The site on the bacterial regulatory protein Spx poses a problem of mixed chemistry. Leucine, isoleucine and valine side chains lie among polar groups and charges of both signs, so a binder has to cover nonpolar surface while accommodating neighbors that would otherwise bond with water.

Target sequence: MNIQIFGTKKCFDTKKAERYFKERNIKYQFIDLSMKGLSKGELQSVSAAVGLNNLINTKSKEYKTLNIENIRNISVKEEILLKNPKLYRTPIVRNGKQATVGYEPDIWKEWQ

Starting design, a 71-residue minibinder: SEHLTPAQADKQFKAQLESHMIQLRIEGEQFRERARQAGGPTEKSIRDFREFLAPLGKDLPKAIREWLAHQ

Predicted structure:
Amino acid sequence: MNIQIFGTKKCFDTKKAERYFKERNIKYQFIDLSMKGLSKGELQSVSAAVGLNNLINTKSKEYKTLNIENIRNISVKEEILLKNPKLYRTPIVRNGKQATVGYEPDIWKEWQ
Amino acid sequence: SEHLTPAQADKQFKAQLESHMIQLRIEGEQFRERARQAGGPTEKSIRDFREFLAPLGKDLPKAIREWLAHQ
């Protein structure tokens, strides 16, 4: 397993995801989205697993100010996400090519 | 939580402008690439691009028009 958790220290579900892997003695790398966003390669890999639209936090302030609701072009949304990490739903959890968004212990338990 | 200050409102406007500029660039690049692959623009691709441009028409925000003037 090669676990990466992308999130923020203020996100309760991010903390729950960290606890999930700690309690099971699974090593993970935490990436603080307040410090940096996903690379293009990382975003493309995660999007392939969960769908780009599922990564967008529609409750965020940036969702309204960037007019994301009215953008249909996936390549445009991808570019906006790369430049605006506050838009991501959190946590994003990667295991190689597998990924989830949100708190998904039922999926993670199948990863072994 | 506070209502937006004038500075925060300006920052939100600039973010919306950035979003529209990204849309223009990418939609234009995709239109040109489709035309290049097809040996020229098709009627469908021209119509699709015009439909994208319709909400941006002559009523583009001032900041977008100023940015375009400097390109």

All structures and binding effects described here are computed by a model that predicts structure, and none is measured in the laboratory.

The starting design meets the target with helix 1. Binder Q12 rests on target T65, and binder S19 on target L66. Binder I22, Q23 and I26 together cover target I71, S75, V76, E79 and I80. Binder R25 forms a salt bridge with target E79, close to the like charge of target K83. Binder E27 and Q30 hydrogen-bond to target N73, and Q30 also bonds to target S75. Each candidate is made from the best design so far and compared with it.

## Candidate 1: S19V

S19V, in helix 1, is predicted to boost binding greatly. Serine lies against target L66 and hydrogen-bonds to its backbone. Valine gives up that bond, keeps the contact with L66 and also reaches target I80. A branched nonpolar side chain between a leucine and an isoleucine probably gains more from burial than the hydroxyl gains from its bond. The change is carried forward.

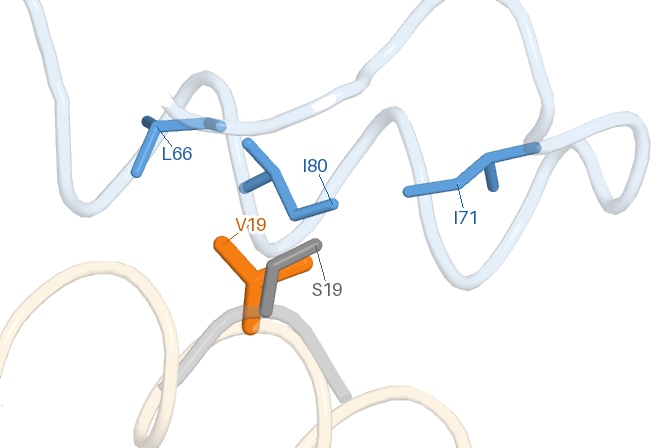
S19V with target L66, I71 and I80, showing the old side chain in gray, the new one in orange and target residues in blue. Here and below, any dashes link polar atoms that lie close in one sampled model; the discussion ignores those that don't recur across predictions.

## Candidate 2: E27S

With E27S, in helix 1, predicted binding is much weaker. Glutamate rests against target N73 and hydrogen-bonds to it. With serine, the model cannot place the binder reliably, so the new contacts are unknown. Serine may simply be too short to reach the asparagine amide. The binder keeps E27.

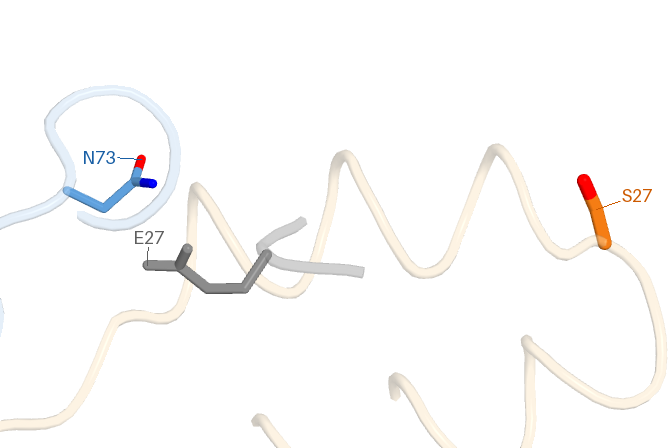
E27S near target N73, with the variant laid onto the earlier design's pose.

## Candidate 3: S45D

S45D, in helix 2, comes out ahead in the prediction. Neither serine nor aspartate makes a consistent contact with the target, so the contacts do not explain the gain. The best design so far now carries S19V and S45D.

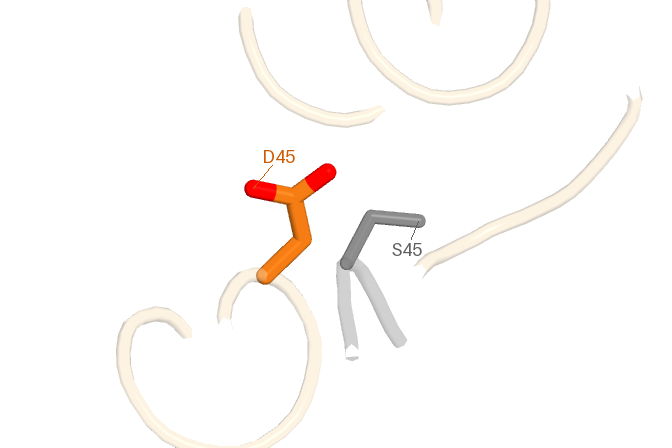
S45D, with no target residue close enough to be drawn.

## Candidate 4: Q16M

Q16M, in helix 1, is predicted to diminish binding sharply. Glutamine hydrogen-bonds to the backbone of target T65, whereas methionine only grazes target T65 and L66. Elsewhere, binder Q23 gains contact with target V76. Methionine has similar reach but no amide, and its light contacts seem a poor exchange for the backbone bond. The change is dropped.

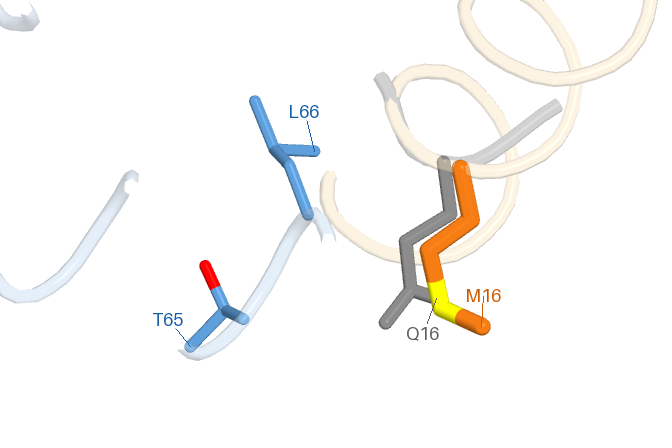
Q16M with target T65 and L66.

## Candidate 5: E2N

E2N, in a loop at the binder's N terminus, leaves predicted binding about the same. Glutamate brushes target K61, and asparagine has no lasting target contact. Opposite charges that meet so loosely probably contribute little, since water screens their attraction. E2 stays.

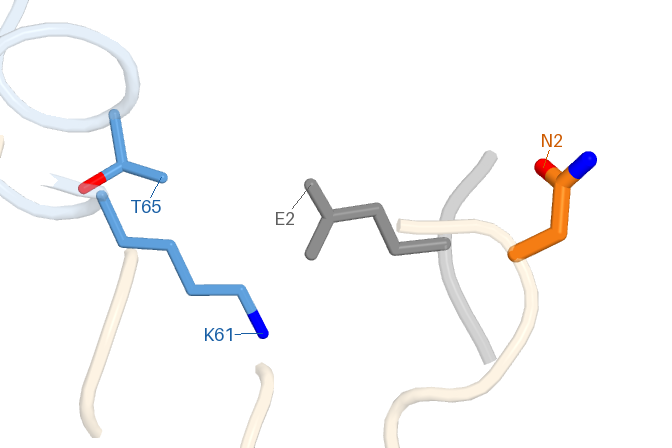
E2N with target K61 and T65.

## Candidate 6: Q23F

The candidate with Q23F, in helix 1, is expected to be a much weaker binder. Glutamine sits against target I71, while phenylalanine leaves it for target V76. Both partners are nonpolar, but a rigid ring may fit this space less well than a slender, flexible glutamine. The change is set aside.

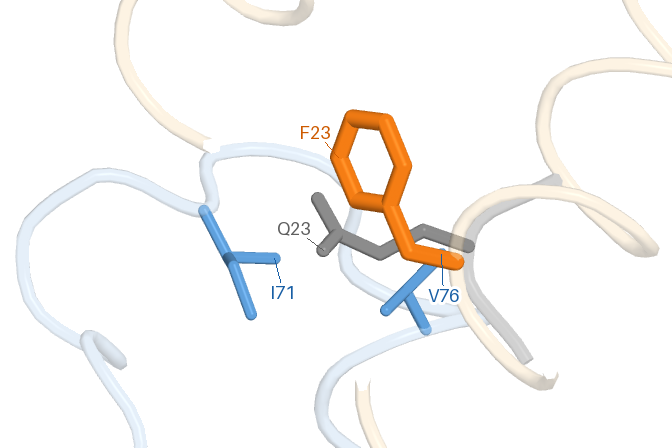
Q23F with target I71 and V76.

## Candidate 7: E27Y

E27Y comes out far behind in the prediction. The glutamate's hydrogen bond and close fit with target N73 give way to a glancing touch from tyrosine, although binder Q23 picks up target V76. Small serine and large tyrosine both fare badly at this helix 1 position, suggesting that N73 is best met by a carboxylate at glutamate's reach. E27 is retained.

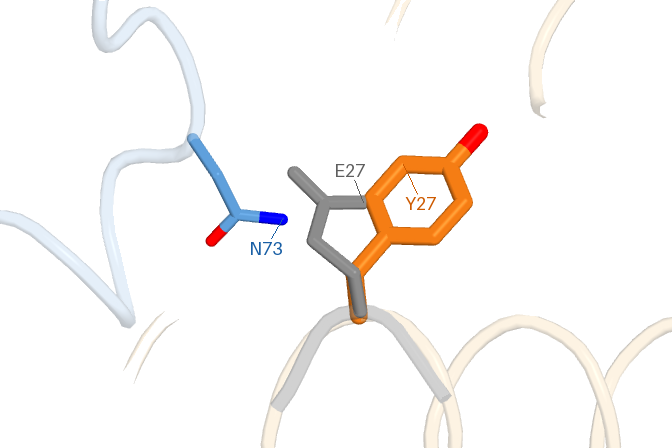
E27Y with target N73.

## Candidate 8: I26F

I26F, in helix 1, is predicted to weaken binding greatly. Phenylalanine contacts target S75, V76 and E79, just as isoleucine does. The losses appear nearby: binder E27 and Q30 lose their hydrogen bonds to target N73, and E27 no longer rests against it. The larger ring plausibly holds this part of the helix away from the target loop. The binder keeps I26.

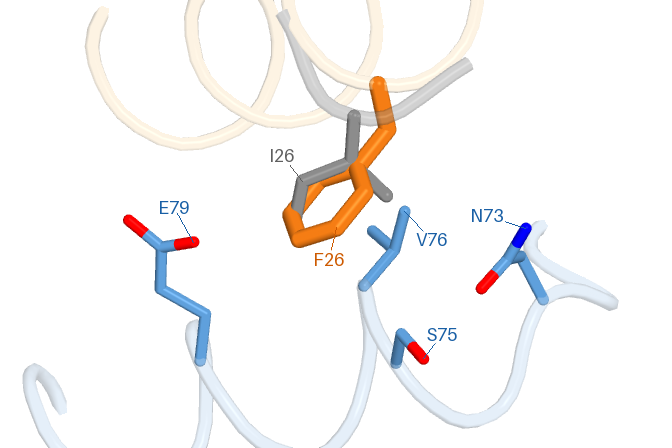
I26F with target N73, S75, V76 and E79.

## Candidate 9: D59T

D59T, in helix 2, is predicted to strengthen binding. Aspartate skims target N67, and threonine skims both N67 and N70. Removing a charge at the rim may make it cheaper to displace water there, but contacts this faint do not establish a cause. D59T joins S19V and S45D in the best design so far.

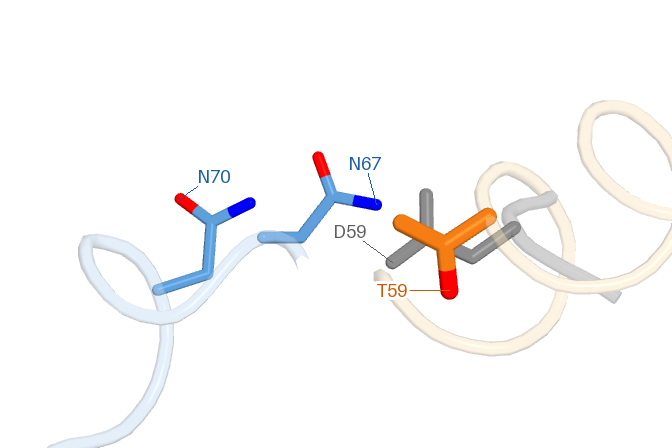
D59T with target N67 and N70.

## Candidate 10: A7E

A7E, early in helix 1, comes out about level in the prediction. Neither alanine nor glutamate holds a contact with the target, so the added charge probably faces solvent. The change is not carried forward.

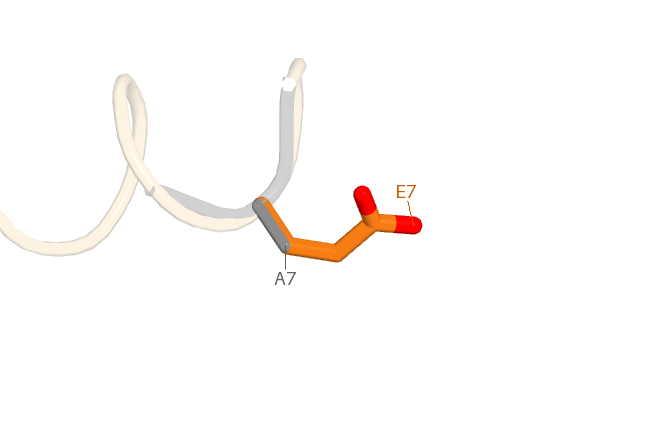
A7E, with no target residue near enough to appear.

## Candidate 11: R25W

With R25W, in helix 1, predicted binding is far weaker. Arginine forms a salt bridge with target E79, which neutral tryptophan cannot supply. The variant yields no trustworthy placement on the target, so lost charge and added bulk both remain possible causes. R25 stays.

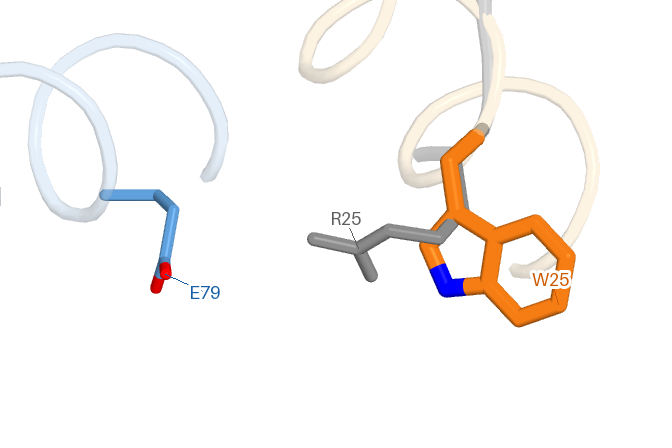
R25W with target E79.

## Candidate 12: E18D

E18D, in helix 1, makes little difference to predicted binding. Glutamate forms a salt bridge with target K83, while the shorter aspartate hardly reaches it. The close pairing appears dispensable, at least with a negative charge still nearby. The best design so far keeps E18.

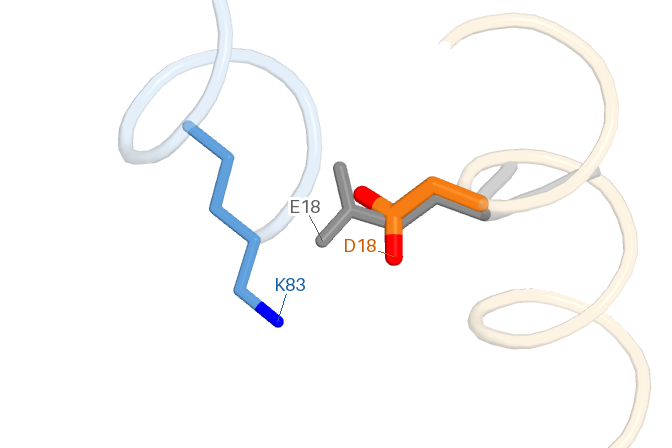
E18D with target K83.

## Candidate 13: R25A

R25A is predicted to diminish binding greatly. Alanine loses the salt bridge to target E79 and finds no stable contact of its own. Other helix 1 contacts go too: binder E18 with target K83, binder V19 with target I80, and binder Q23 with target I71. Since small and large neutral replacements both do poorly, the charge pair likely helps seat the whole helix. The change is dropped.

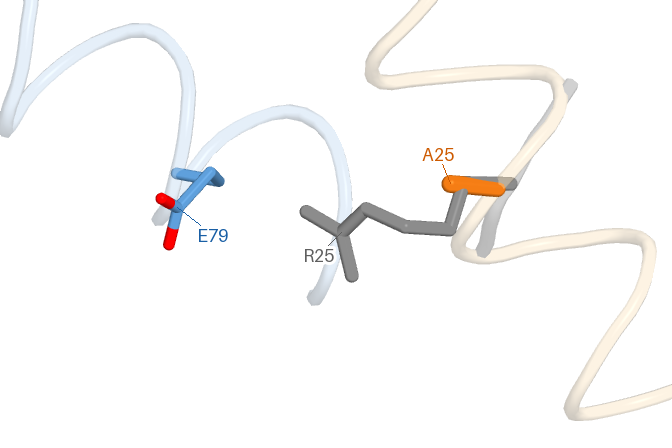
R25A with target E79.

## Candidate 14: A15K

With A15K, in helix 1, predicted binding is essentially unchanged. Alanine lightly touches target L66. Lysine instead hydrogen-bonds to target N84, while binder E18 loses its salt bridge to target K83. The gain and loss may cancel, or both may be minor. A15 stays.

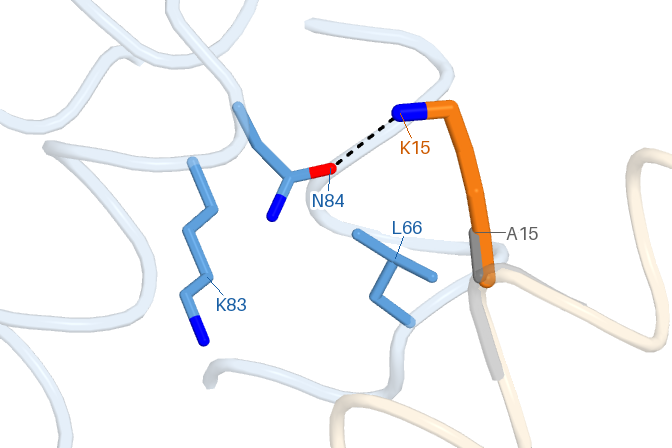
A15K with target L66, K83 and N84.

## Candidate 15: A15R

The A15R candidate is expected to bind about as well as the best design so far. Where alanine only grazes target L66, arginine lies against it and hydrogen-bonds to target N84. As with lysine, the cost of ordering a long, charged side chain may offset the new contacts. The change is not kept.

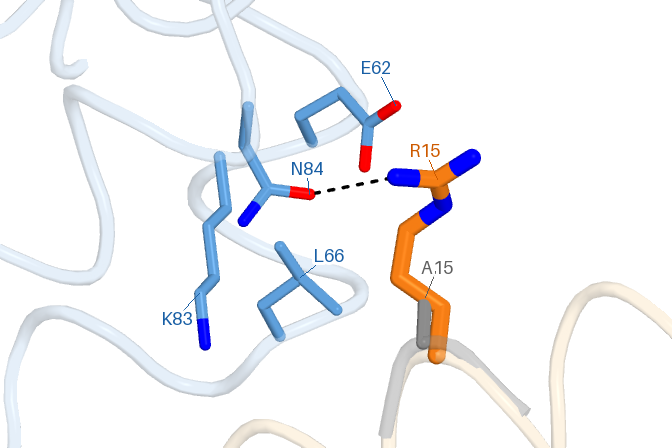
A15R with target E62, L66, K83 and N84.

## Candidate 16: Q12K

Q12K, in helix 1, comes out roughly even in the prediction. Glutamine and lysine both rest on target T65, so the contact probably relies on the methylene groups they share more than on their tips. The binder keeps Q12.

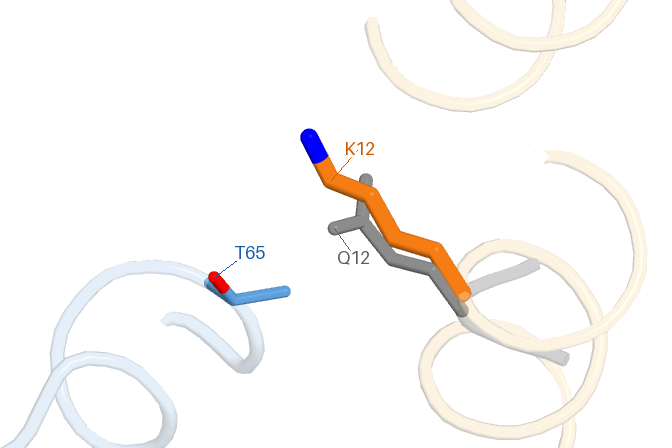
Q12K with target T65.

## Candidate 17: Q23V

Q23V, in helix 1, is predicted to weaken binding. Valine keeps glutamine's contact with target I71 and adds target V76, so the contacts alone do not explain the decline. Both nonpolar replacements fall behind, phenylalanine by more, which suggests that glutamine's polarity or flexibility matters here. Q23 is retained.

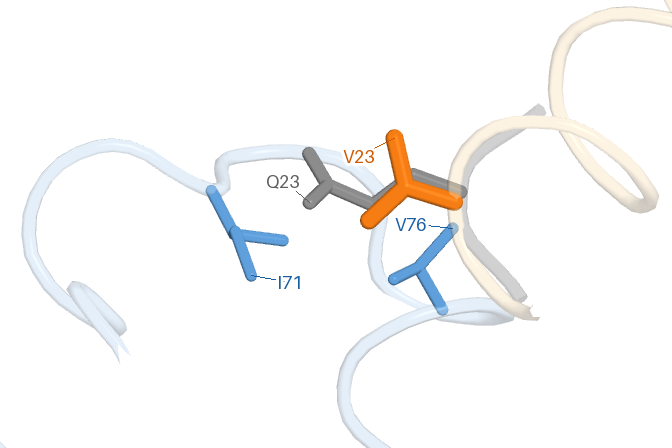
Q23V with target I71 and V76.

## The resulting design

The best design overall carries S19V, S45D and D59T. It is expected to be a much stronger binder than the starting design, and its interface is predicted with confidence.

Final sequence: SEHLTPAQADKQFKAQLEVHMIQLRIEGEQFRERARQAGGPTEKDIRDFREFLAPLGKTLPKAIREWLAHQ

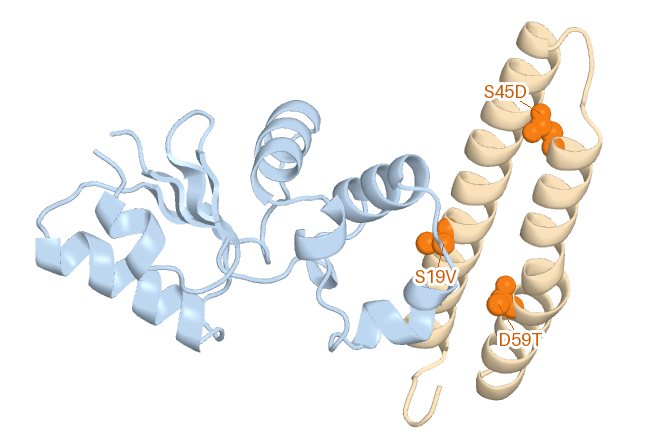
The whole final complex, with the target in pale blue, the binder in pale orange and the side chains changed by S19V, S45D and D59T as orange spheres.

## What this target wants

The predictions favor a helix with a compact aliphatic center. Binder V19 covers target L66 and I80, and binder I26 covers target S75, V76 and E79. Between them, binder I22 contacts target V76, E79 and I80, although no candidate tests it.

Around that center, they favor long polar side chains on the binder: glutamine at 16 for the backbone of target T65, glutamine at 23 against target I71, arginine at 25 for target E79, and glutamate at 27 for target N73, which the untested binder Q30 also bonds. In helix 2 they prefer aspartate at 45 and threonine at 59, for reasons the contacts leave open. The changes tried at binder positions 2, 7, 12, 15 and 18 matter little.

The predictions argue against aromatic rings at binder positions 23, 25, 26 and 27, against shortening R25 or E27 to small neutral residues, and against making Q16 or Q23 nonpolar. Replacing a polar side chain with a nonpolar one boosts predicted binding only at position 19, where a small branched residue meets the target's leucine and isoleucine.